Target, a DUF924 domain-containing protein: MSQTITADQILTFWFEEIEPKLWWIKDVEFDEQIKQRFGEILAQAKRGELSHWRVTPQGRLAEIIVLDQFSRNIYRDTPAAFEADTLALVLAQEAVAQQVDLALKPKQVPFLFMPYMHSESAMIHQVAVKLFNREAAMANLAFELRHKAIIDRFGRYPHRNAILGRESTAEEIAFLREPGSSF

Starting nanobody: EVQLVESGGGLVQPGGSLRLSCAASGRTSSAIAMAWFRQAPGQEREFVAGIISIGGSKLYADSVRGRFTNSRDNSKNTLYLQMNSLRAEDTAVYYCAAFVKEEGVIRDPGPAKIYWGQGTLVTVSS

Modelled complex:
């Protein structure tokens, strides 16, 4: 049980301490910083030990960021990067049902919806497109549309196949040669 | 760096058809997607139809699926929206948009820079 990392510290780190460009690049030093500082809180989140964060919209967002984003920084290019995706998605679904998105700052809103974009479910992407179709998330809508198109076509993200030990089909191999097919 | 000019709007009766055009110029080859949006008075701008650069997939909002057809003529660098079976609720200013990946390393879900056209008014009225 981490007693030193709070939901507010997660949000301050993600939205105030780091430059926003770090959200969108792969950087080994940044990944290591997150691992060193937040590895234990991620372990707690994956065990469901942060339910007390869910009493506020901000705390719900912080838990989702830890599960969805920090997993990708800490476990980049391993199956563990995706292990918490379903948990993050369920928490995002509950937050959306409680209208948490309306209580967040505009720059925070896309991160509440990220677990939807990361899903390999066509049904989830039907909802995701609607969630991103708003001013606060519009900059990310084109990426959601692209993600949805990939899932509608293949039922999964081909670029994850090697990471997850999934054999790619000939069509997926051809797709993986296109620019922008891996992310 | 990307310029978009819409045309083809006008007044049409319910059940009628219109074809909108969006002439694009500039660095459109780096666009992740090109899309049509619309905005009715007092409403937020909403997605209507899009074409994704990778794979060329076409996507539509539920409210227009089956009635609108999005297409692109690469030789003219022009995006089209064929609107059939028009309804009063389709009345709006229609905008063309290009979503261009920002320079540098972009990963999921990196933001896109959005270039907007000036819009063209479509009025569906008896």
């Amino acid at each position: 049980m981490s007693q030193t990392i709070t939901a507010d510290q997660i949000l301050t780190f993600w939205f105030e301490e780091i430059e926003p460009k770090l959200w969108w690049i792969k950087d080994v030093e940044f990944d290591e910083q997150i691992k060193q500082r937040f590895g234990e809180i991620l372990a707690q989140a994956k065990r469901g030990e942060l339910s007390h964060w869910r009493v506020t919209p901000q705390g719900r967002l912080a838990e989702i960021i830890v599960l969805d984003q920090f997993s990708r920084n800490i476990y980049r290019d391993t199956p563990a990067a995706f292990e918490a995706d379903t948990l993050a998605l369920v928490l995002a679904q509950e937050a959306v049902a409680q209208q948490v998105d309306l209580a967040l700052k505009p720059k925070q809103v896309p991160f509440l919806f990220m677990p939807y974009m990361h899903s390999e479910s066509a049904m989830i992407h039907q909802v995701a497109v609607k969630l991103f179709n708003r001013e606060a998330a519009m900059a990310n809508l084109a990426f959601e549309l692209r993600h949805k198109a990939i899932i509608d076509r293949f039922g999964r993200y081909p670029h994850r196949n090697a990471i997850l030990g999934r054999e790619s089909t000939a069509e997926e191999i051809a797709f993986l040669r296109e620019p922008g097919s891996s992310f | 760096e990307v310029q978009l000019v819409e045309s083809g709007g006008g007044l049409v009766q319910p059940g009628g058809s219109l074809r909108l055009s969006c002439a694009a110029s500039g660095r459109t080859s780096s666009a992740i997607a090109m899309a049509w949006f619309r905005q009715a008075p007092g409403q937020e701008r909403e997605f209507v139809a899009g074409i994704i650069s990778i794979g060329g997939s076409k996507l539509y909002a539920d409210s227009v699926r089956g009635r609108f057809t999005n297409s692109r003529d690469n030789s003219k660098n022009t995006l089209y929206l064929q609107m059939n079976s028009l309804r009063a609720e389709d009345t709006a200013v229609y905008y063309c948009a290009a979503f261009v990946k920002e320079e540098g390393v972009i990963r999921d879900p990196g933001p896109a820079k959005i270039y907007w056209g000036q819009g063209t008014l479509v009025t569906v009225s008896s």

The site was a largely helical surface. The binder's framework, CDR1 and CDR2 rested against the target stretch from Asn133 to Lys148, with CDR2 also reaching the loop around Glu178. CDR3 lay among target Trp24, Met114, Met117 and Met138 to Ala142. Numbering is sequential along each chain rather than an antibody scheme. All the structures and outcomes here are computational predictions, computed rather than measured.

## Step 1: A33L, I106V and R107L

Binder Ala33 grazed target Ala142, and Ile106 grazed Trp24. Binder Arg107 hydrogen-bonded to the backbone of target Trp23 and Trp24 and packed against Trp24 and Ile25, close to Arg76.

Our calculations indicated that the trio favored complex formation, and it became the current lead. Leu33 reached target Ala142 and Leu145, Val106 and Leu107 both made backbone hydrogen bonds with Trp24, and Leu107 extended its packing to Lys26. Better hydrophobic filling and relief of the repulsion from Arg76 may both have helped.

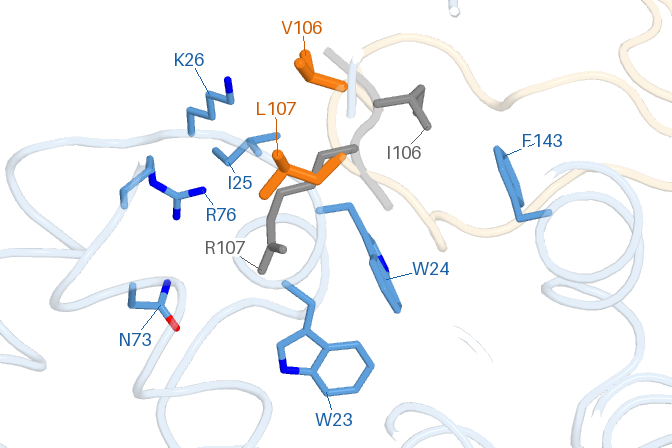
R107L and I106V near target Trp24, Ile25, Lys26 and Arg76, with old side chains gray, new ones orange and target residues blue. Here and below, any dashes link polar atoms that lie close in one sampled model; the text follows the consensus of the predictions, so the two can differ.

## Step 2: G55N, S57T and P109F

Binder Gly55 hydrogen-bonded through its backbone to target Glu178, Ser57 brushed Ala149, and Pro109 sat against Trp24, Met114, Met117 and Phe143.

Owing to these substitutions, the modelled complex strengthened, and all three were carried forward. Phe109 lay against target Trp24, Met117, His118, His147 and Phe183, keeping the backbone bond to Asn140. Asn55 and Thr57 made only marginal contact, so the longer reach at 109 was a plausible, though unisolated, cause.

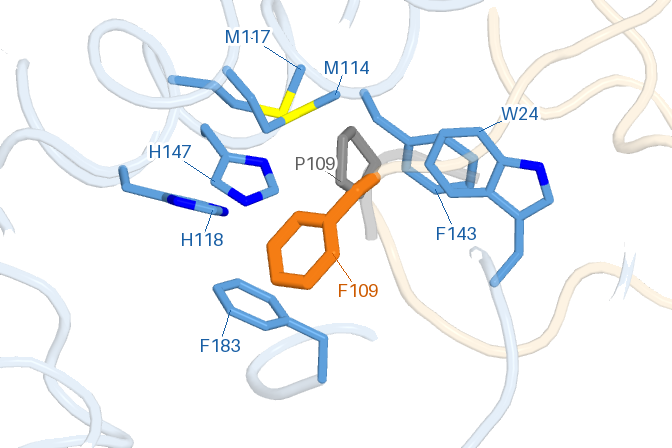
P109F among target Trp24, Met117, His118, His147 and Phe183.

## Step 3: L59V

Binder Leu59 packed against target Leu145. With L59V, predicted affinity roughly matched the current lead, which stayed in place. Valine still reached Leu145, suggesting that a smaller hydrophobe sufficed.

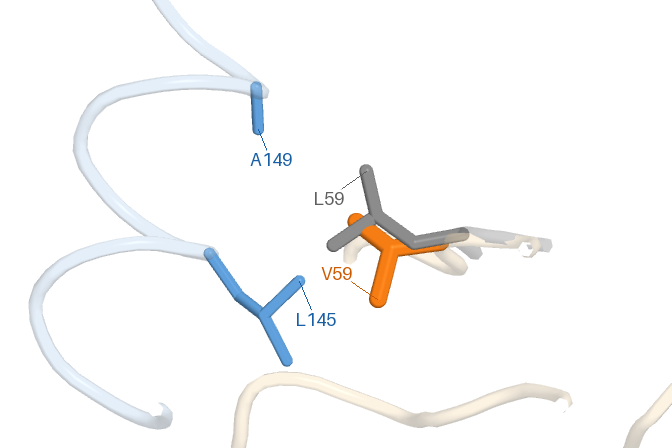
L59V beside target Leu145 and Ala149.

## Step 4: L107M, P111T and I114L

Binder Leu107 held target Trp24 to Lys26, Pro111 touched Trp24 and Ala139, and Ile114 rested on Met138.

The calculations indicated that this set disfavored complex formation, so it was dropped. Thr111 and Leu114 preserved their predecessors' contacts, but Met107 found no stable partner. Losing that hold on the target's Trp24 loop probably contributed.

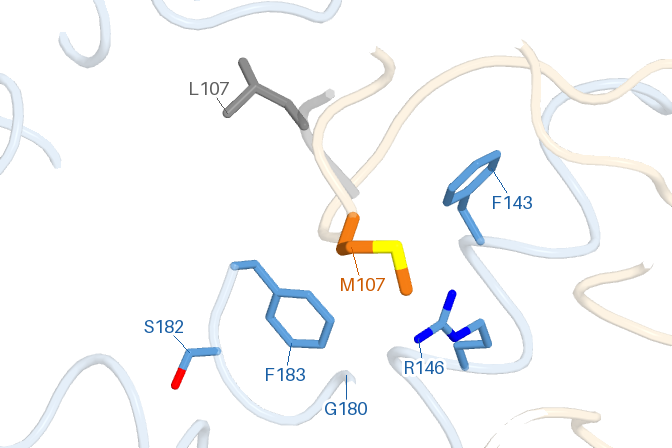
L107M with target Phe143, Arg146 and Phe183, the old binder overlaid on the new pose.

## Step 5: G110R

Binder Gly110 lay lightly against target Trp24, Ala139, Asn140 and Phe143.

Owing to G110R, the predicted complex weakened, and the current lead stood. Arg110 packed on target Trp24, but binder Val105 lost its contact with that residue and Val106 its backbone bond. There was apparently too little room for a long side chain without displacing the neighbors.

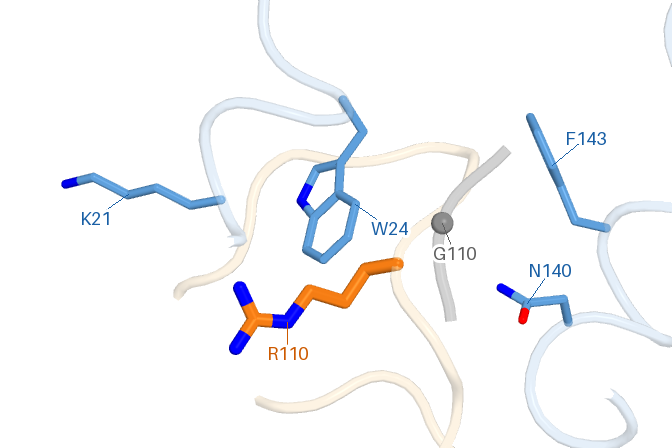
G110R near target Lys21, Trp24, Asn140 and Phe143.

## Step 6: F99W

Binder Phe99 covered target Met138 and Ala142. With F99W, computed affinity fell below the current lead.

Trp99 added packing on target Ala139 and Leu141 and a hydrogen bond to the Met138 backbone. However, binder Phe47 lost its backbone bond to target Asn133, and Val106 let go of Trp24 and Ile25. The bulky indole may have shifted the binder, costing more elsewhere than it gained locally.

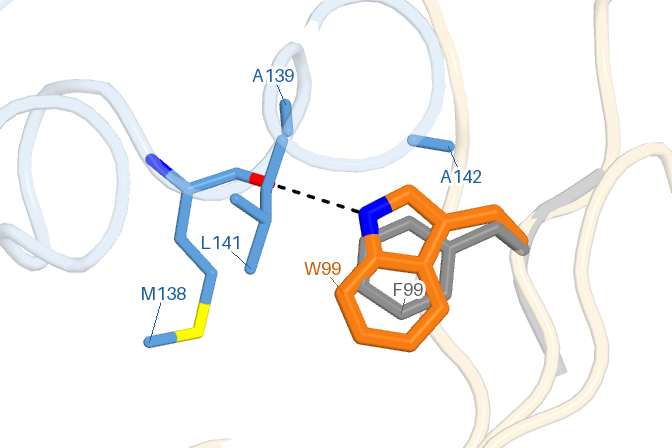
F99W against target Met138, Ala139, Leu141 and Ala142.

## Step 7: L33K, V105P and D108G

Binder Leu33 packed against target Ala142 and Leu145, and Val105 against Trp24. Binder Asp108 touched target Phe143 and Phe183 and formed a salt bridge with Arg146.

Our calculations indicated that the combination strongly disfavored complex formation, and it was discarded. No reliable pose emerged. A charge on the hydrophobic patch under position 33 could have been costly, as could altered CDR3 flexibility.

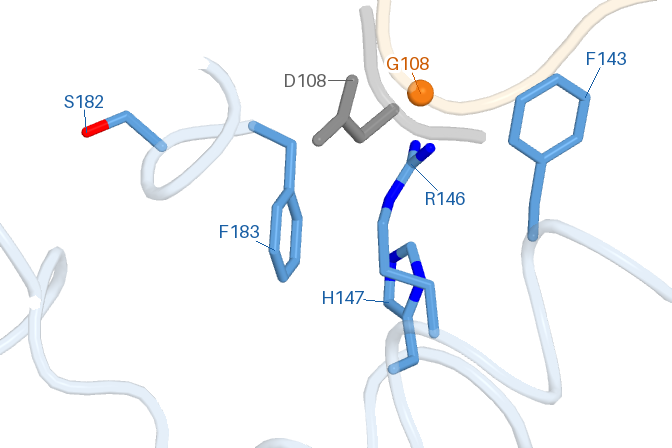
D108G near target Phe143, Arg146 and Phe183.

## Step 8: L33G, F99V and V106A

Binder Leu33 and Phe99 together covered target Met138, Ala142 and Leu145, while Val106 bonded to the Trp24 backbone and touched Ile25.

With these substitutions, the modelled complex weakened sharply, leaving the current lead unchanged. The binder could not be placed with confidence. All three side chains shrank, which likely removed too much hydrophobic surface at once.

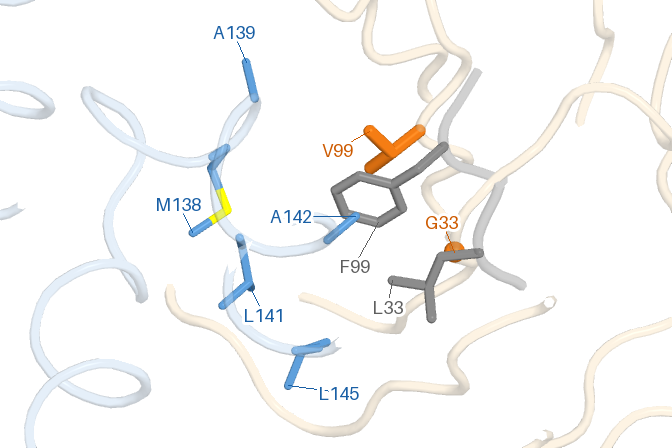
F99V and L33G by target Met138, Ala142 and Leu145.

## Step 9: N55R, K101E and V105P

Binder Asn55 skimmed target Glu178, Lys101 lay on Phe143, and Val105 on Trp24.

The variant's predicted affinity was about level with the current lead, and it was not adopted. Arg55 gained a salt bridge with target Glu178, a bond to the Pro179 backbone and packing on Phe175, though it neared the like-charged Arg153. Glu101 and Pro105 largely disengaged, and binder Asp108 lost its salt bridge. Gains and losses may have cancelled.

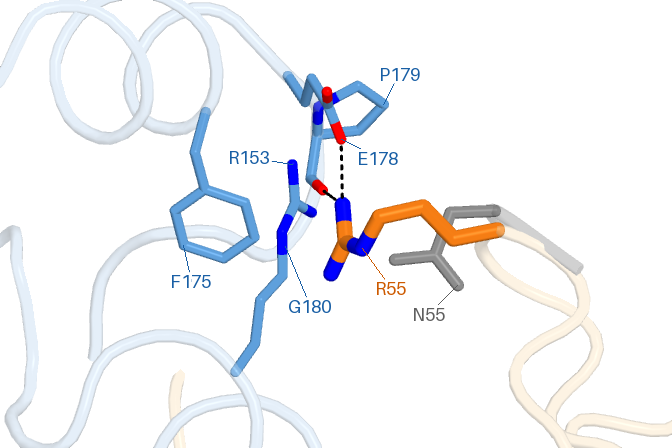
N55R among target Arg153, Phe175, Glu178 and Pro179.

## Step 10: V105Y, D108P and F109W

Binder Val105 touched target Trp24, Asp108 paired with Arg146, and Phe109 filled the pocket by Met117 and His118.

The calculations indicated that these changes disfavored complex formation, and none was kept. Tyr105 packed on target Lys21 and Trp24, but Pro108 had no lasting contact, and Trp109 touched only Phe143. An oversized ring, a restrictive proline or both may have pulled the loop from the pocket.

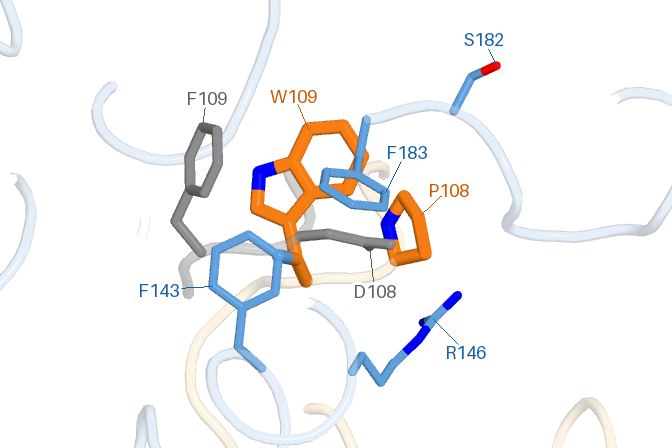
F109W and D108P with target Phe143, Arg146 and Phe183, the old binder overlaid on the new pose.

## Step 11: I32L, A112D and I114L

Binder Ile32 packed against target Ala142 and Phe143, Ala112 made a backbone bond with Ala139, and Ile114 touched Met138.

Owing to this set, the predicted complex weakened greatly, so it was set aside. Leu32 merely grazed target Arg146, while Asp112 and Leu114 retained the old contacts. Lost packing at 32 and a carboxylate beside a nonpolar surface were possible causes, though the contacts hardly explained so large a drop.

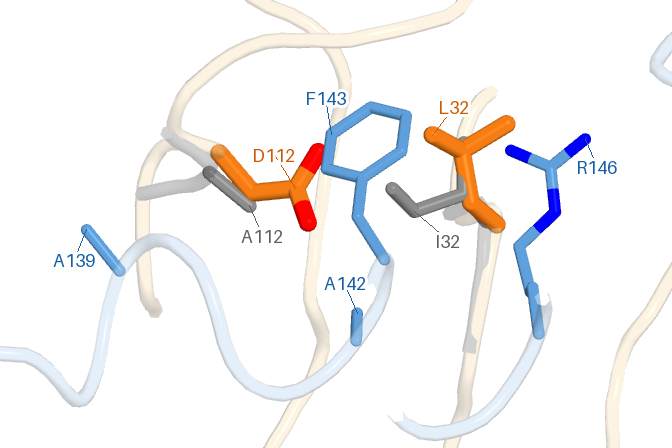
A112D and I32L near target Ala139, Ala142, Phe143 and Arg146.

## Step 12: L107W

Binder Leu107 lay along target Trp24, Ile25 and Lys26. With L107W, computed affinity was essentially unchanged, and leucine stayed.

Trp107 packed on target Trp24 and Ile25, but the backbone bonds from binder positions 106 and 107 disappeared. The larger ring's surface may have compensated for them.

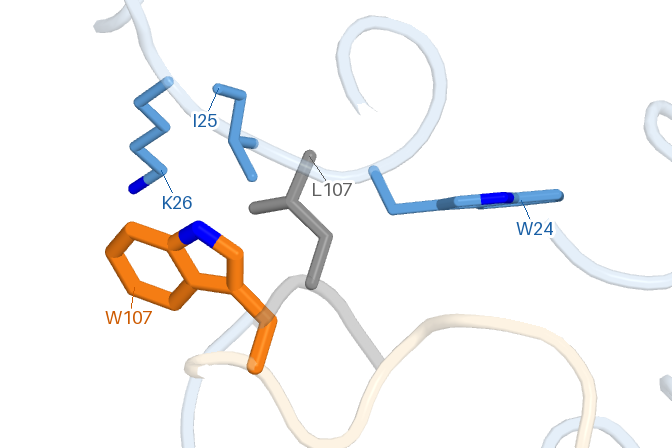
L107W beside target Trp24, Ile25 and Lys26, the old binder overlaid on the new pose.

## Step 13: L59Y, K101I and D108E

Binder Leu59 touched target Leu145, Lys101 touched Phe143, and Asp108 sat between Phe143, Phe183 and Arg146.

Our calculations indicated that the trio disfavored complex formation, and the current lead remained. Tyr59 added bonds to the backbone of target Leu145 and Ala149, Ile101 kept Phe143, and Glu108 switched its salt bridge to Arg72. Binder Arg45 and Ile54 lost their respective contacts with target Asn133 and Pro179, but no clear cause stood out.

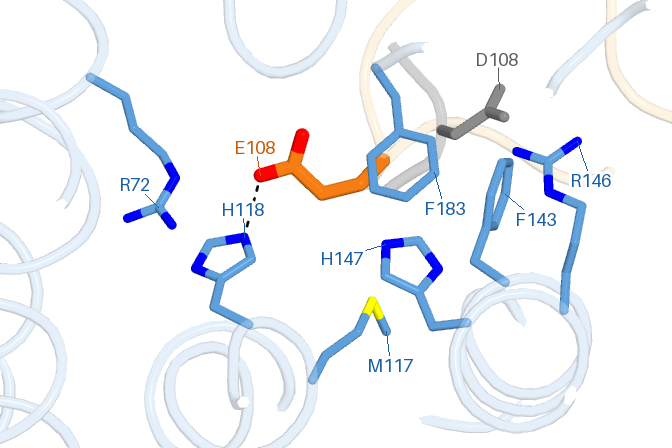
D108E among target Arg72, Phe143, Arg146 and Phe183.

## Step 14: I52L, V106F and D108R

Binder Ile52 and Asp108 both engaged target Arg146, while Val106 held Trp24 and Ile25.

With these substitutions, the modelled complex held about as well as before, so the current lead was retained. Leu52 added target Leu145, and Phe106 disengaged. Arg108 took over backbone bonding and packing at target Trp24 from binder Leu107, and also bonded to target Gln69. CDR3 seemed to have found an alternative grip without the Arg146 salt bridge.

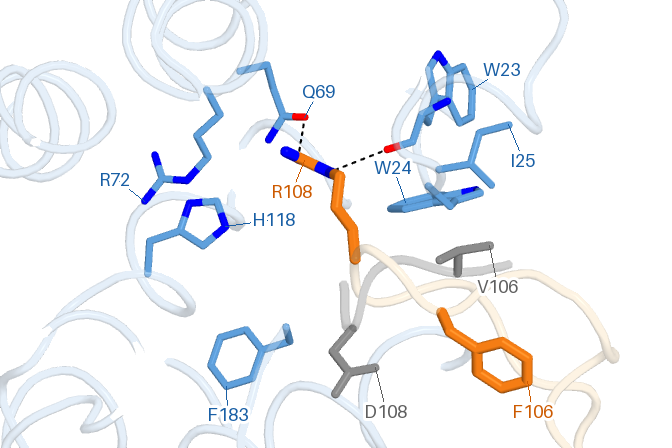
D108R and V106F near target Trp24, Ile25, Gln69 and Arg72.

## Step 15: I52R, L59G and P111N

Binder Ile52 packed against target Arg146, Leu59 against Leu145, and Pro111 against Trp24 and Ala139.

The variant's predicted affinity fell far below the current lead, and it was abandoned. There was no trustworthy pose to inspect. Arg52 might have repelled target Arg146, while the other changes removed nonpolar packing and a rigid proline.

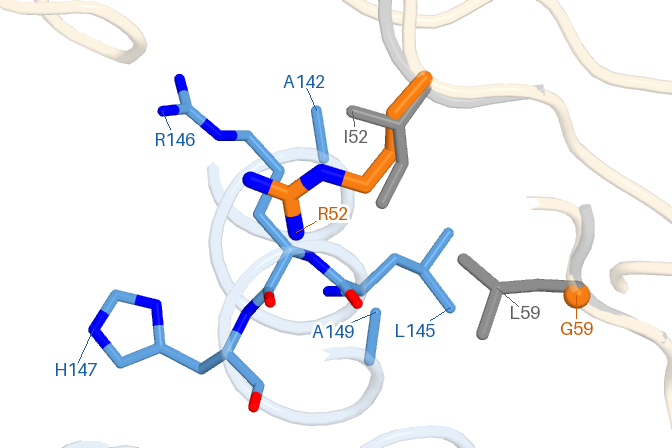
I52R and L59G by target Leu145, Arg146 and Ala149, the variant overlaid on the earlier design's pose.

## Step 16: F99Y

Binder Phe99 rested on target Met138 and Ala142. The calculations indicated that F99Y was about neutral toward complex formation, and phenylalanine stayed.

Tyr99 bonded to the target Met138 backbone and packed on Ala139, Leu141 and Ala142, without the distant losses seen with tryptophan. A single ring apparently fitted, with the hydroxyl's bond perhaps only repaying the water it shed.

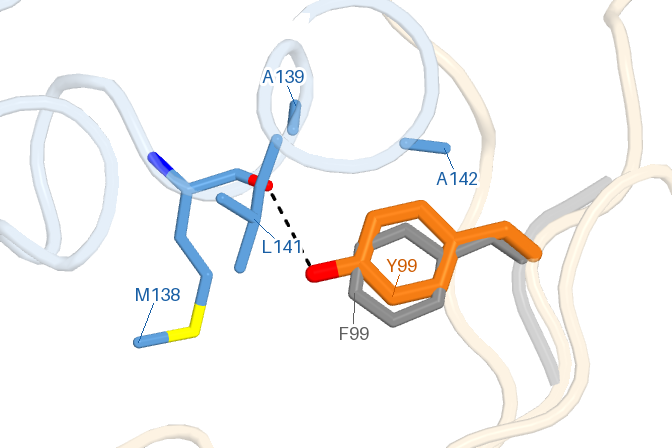
F99Y against target Met138, Ala139, Leu141 and Ala142.

## Step 17: I32F, L107W and G110V

Binder Ile32 touched target Ala142 and Phe143, Leu107 lined the Trp24 loop, and Gly110 lay close to Trp24 and Asn140.

Owing to this combination, the predicted complex weakened severely, and it was not kept. Phe32 and Trp107 maintained their packing, and Val110 met target Trp24, while binder Val105 and Val106 lost their hold on it. L107W alone had been neutral and G110R unfavorable, so crowding at 110 was the likeliest suspect, though Phe32 could not be excluded.

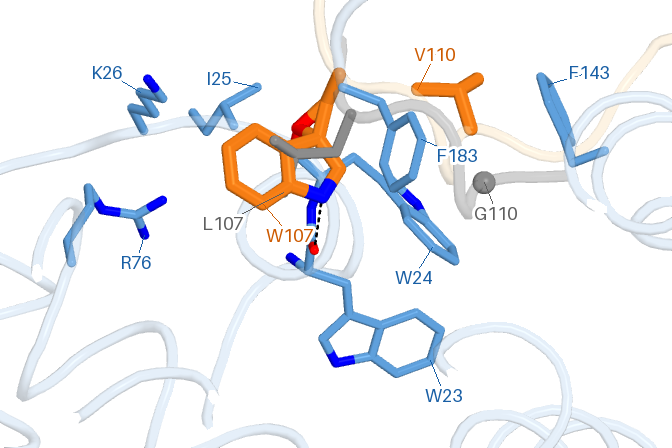
L107W and G110V near target Trp24, Ile25, Lys26 and Phe143.

## Step 18: F109D

Binder Phe109 packed among target Trp24, Met117, His118, His147 and Phe183, with a backbone bond to Asn140.

With F109D, predicted affinity rose above the current lead, and the substitution was kept. Asp109 retained the backbone bond, packed against target Trp24, Met114 and Met117, and hydrogen-bonded to His118. The pocket looked hydrophobic, but satisfying its histidine apparently outweighed the lost aromatic packing.

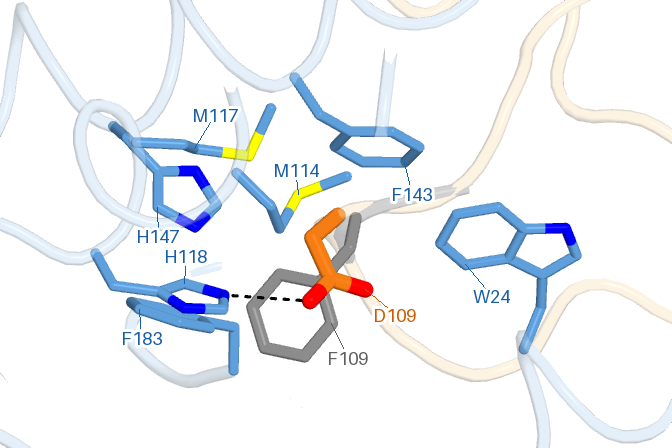
F109D among target Trp24, Met114, Met117 and His118.

## The resulting design

The best design came from step 18 and carried A33L, G55N, S57T, I106V, R107L and P109D relative to the start. It was predicted to bind far better than the starting nanobody, with a confidently modelled interface.

Final sequence: EVQLVESGGGLVQPGGSLRLSCAASGRTSSAILMAWFRQAPGQEREFVAGIISINGTKLYADSVRGRFTNSRDNSKNTLYLQMNSLRAEDTAVYYCAAFVKEEGVVLDDGPAKIYWGQGTLVTVSS

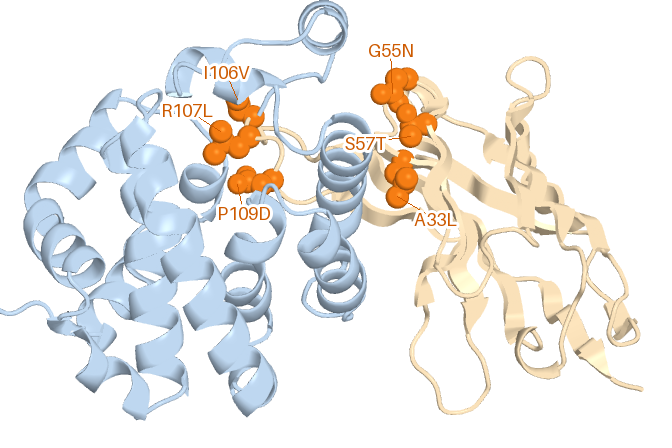
The whole final complex, with the target pale blue, the binder pale orange and side chains that differ from the start as orange spheres.

## What this target wants

The predictions favored hydrophobic cover over target Met138 to Leu145, supplied by binder Ile32, Leu33, Phe99 and Ile114 along with framework Phe37 and Phe47. Position 99 accepted phenylalanine or tyrosine, and 59 leucine or valine. In CDR3, the predictions favored Val106 and Leu107 bonding to the target Trp24 backbone, a nonpolar side chain at 107 near target Arg76, glycine at 110, and a compact hydrogen-bonding aspartate at 109 for target His118. The salt bridge from binder Asp108 to target Arg146 appeared replaceable.

The clearest things to avoid were tryptophan at 99 and arginine at 110, each predicted to hurt on its own. Combinations containing lysine or glycine at 33, arginine at 52, tryptophan at 109, valine at 110 or aspartate at 112 also fared poorly in the models, although none of those substitutions was tested alone.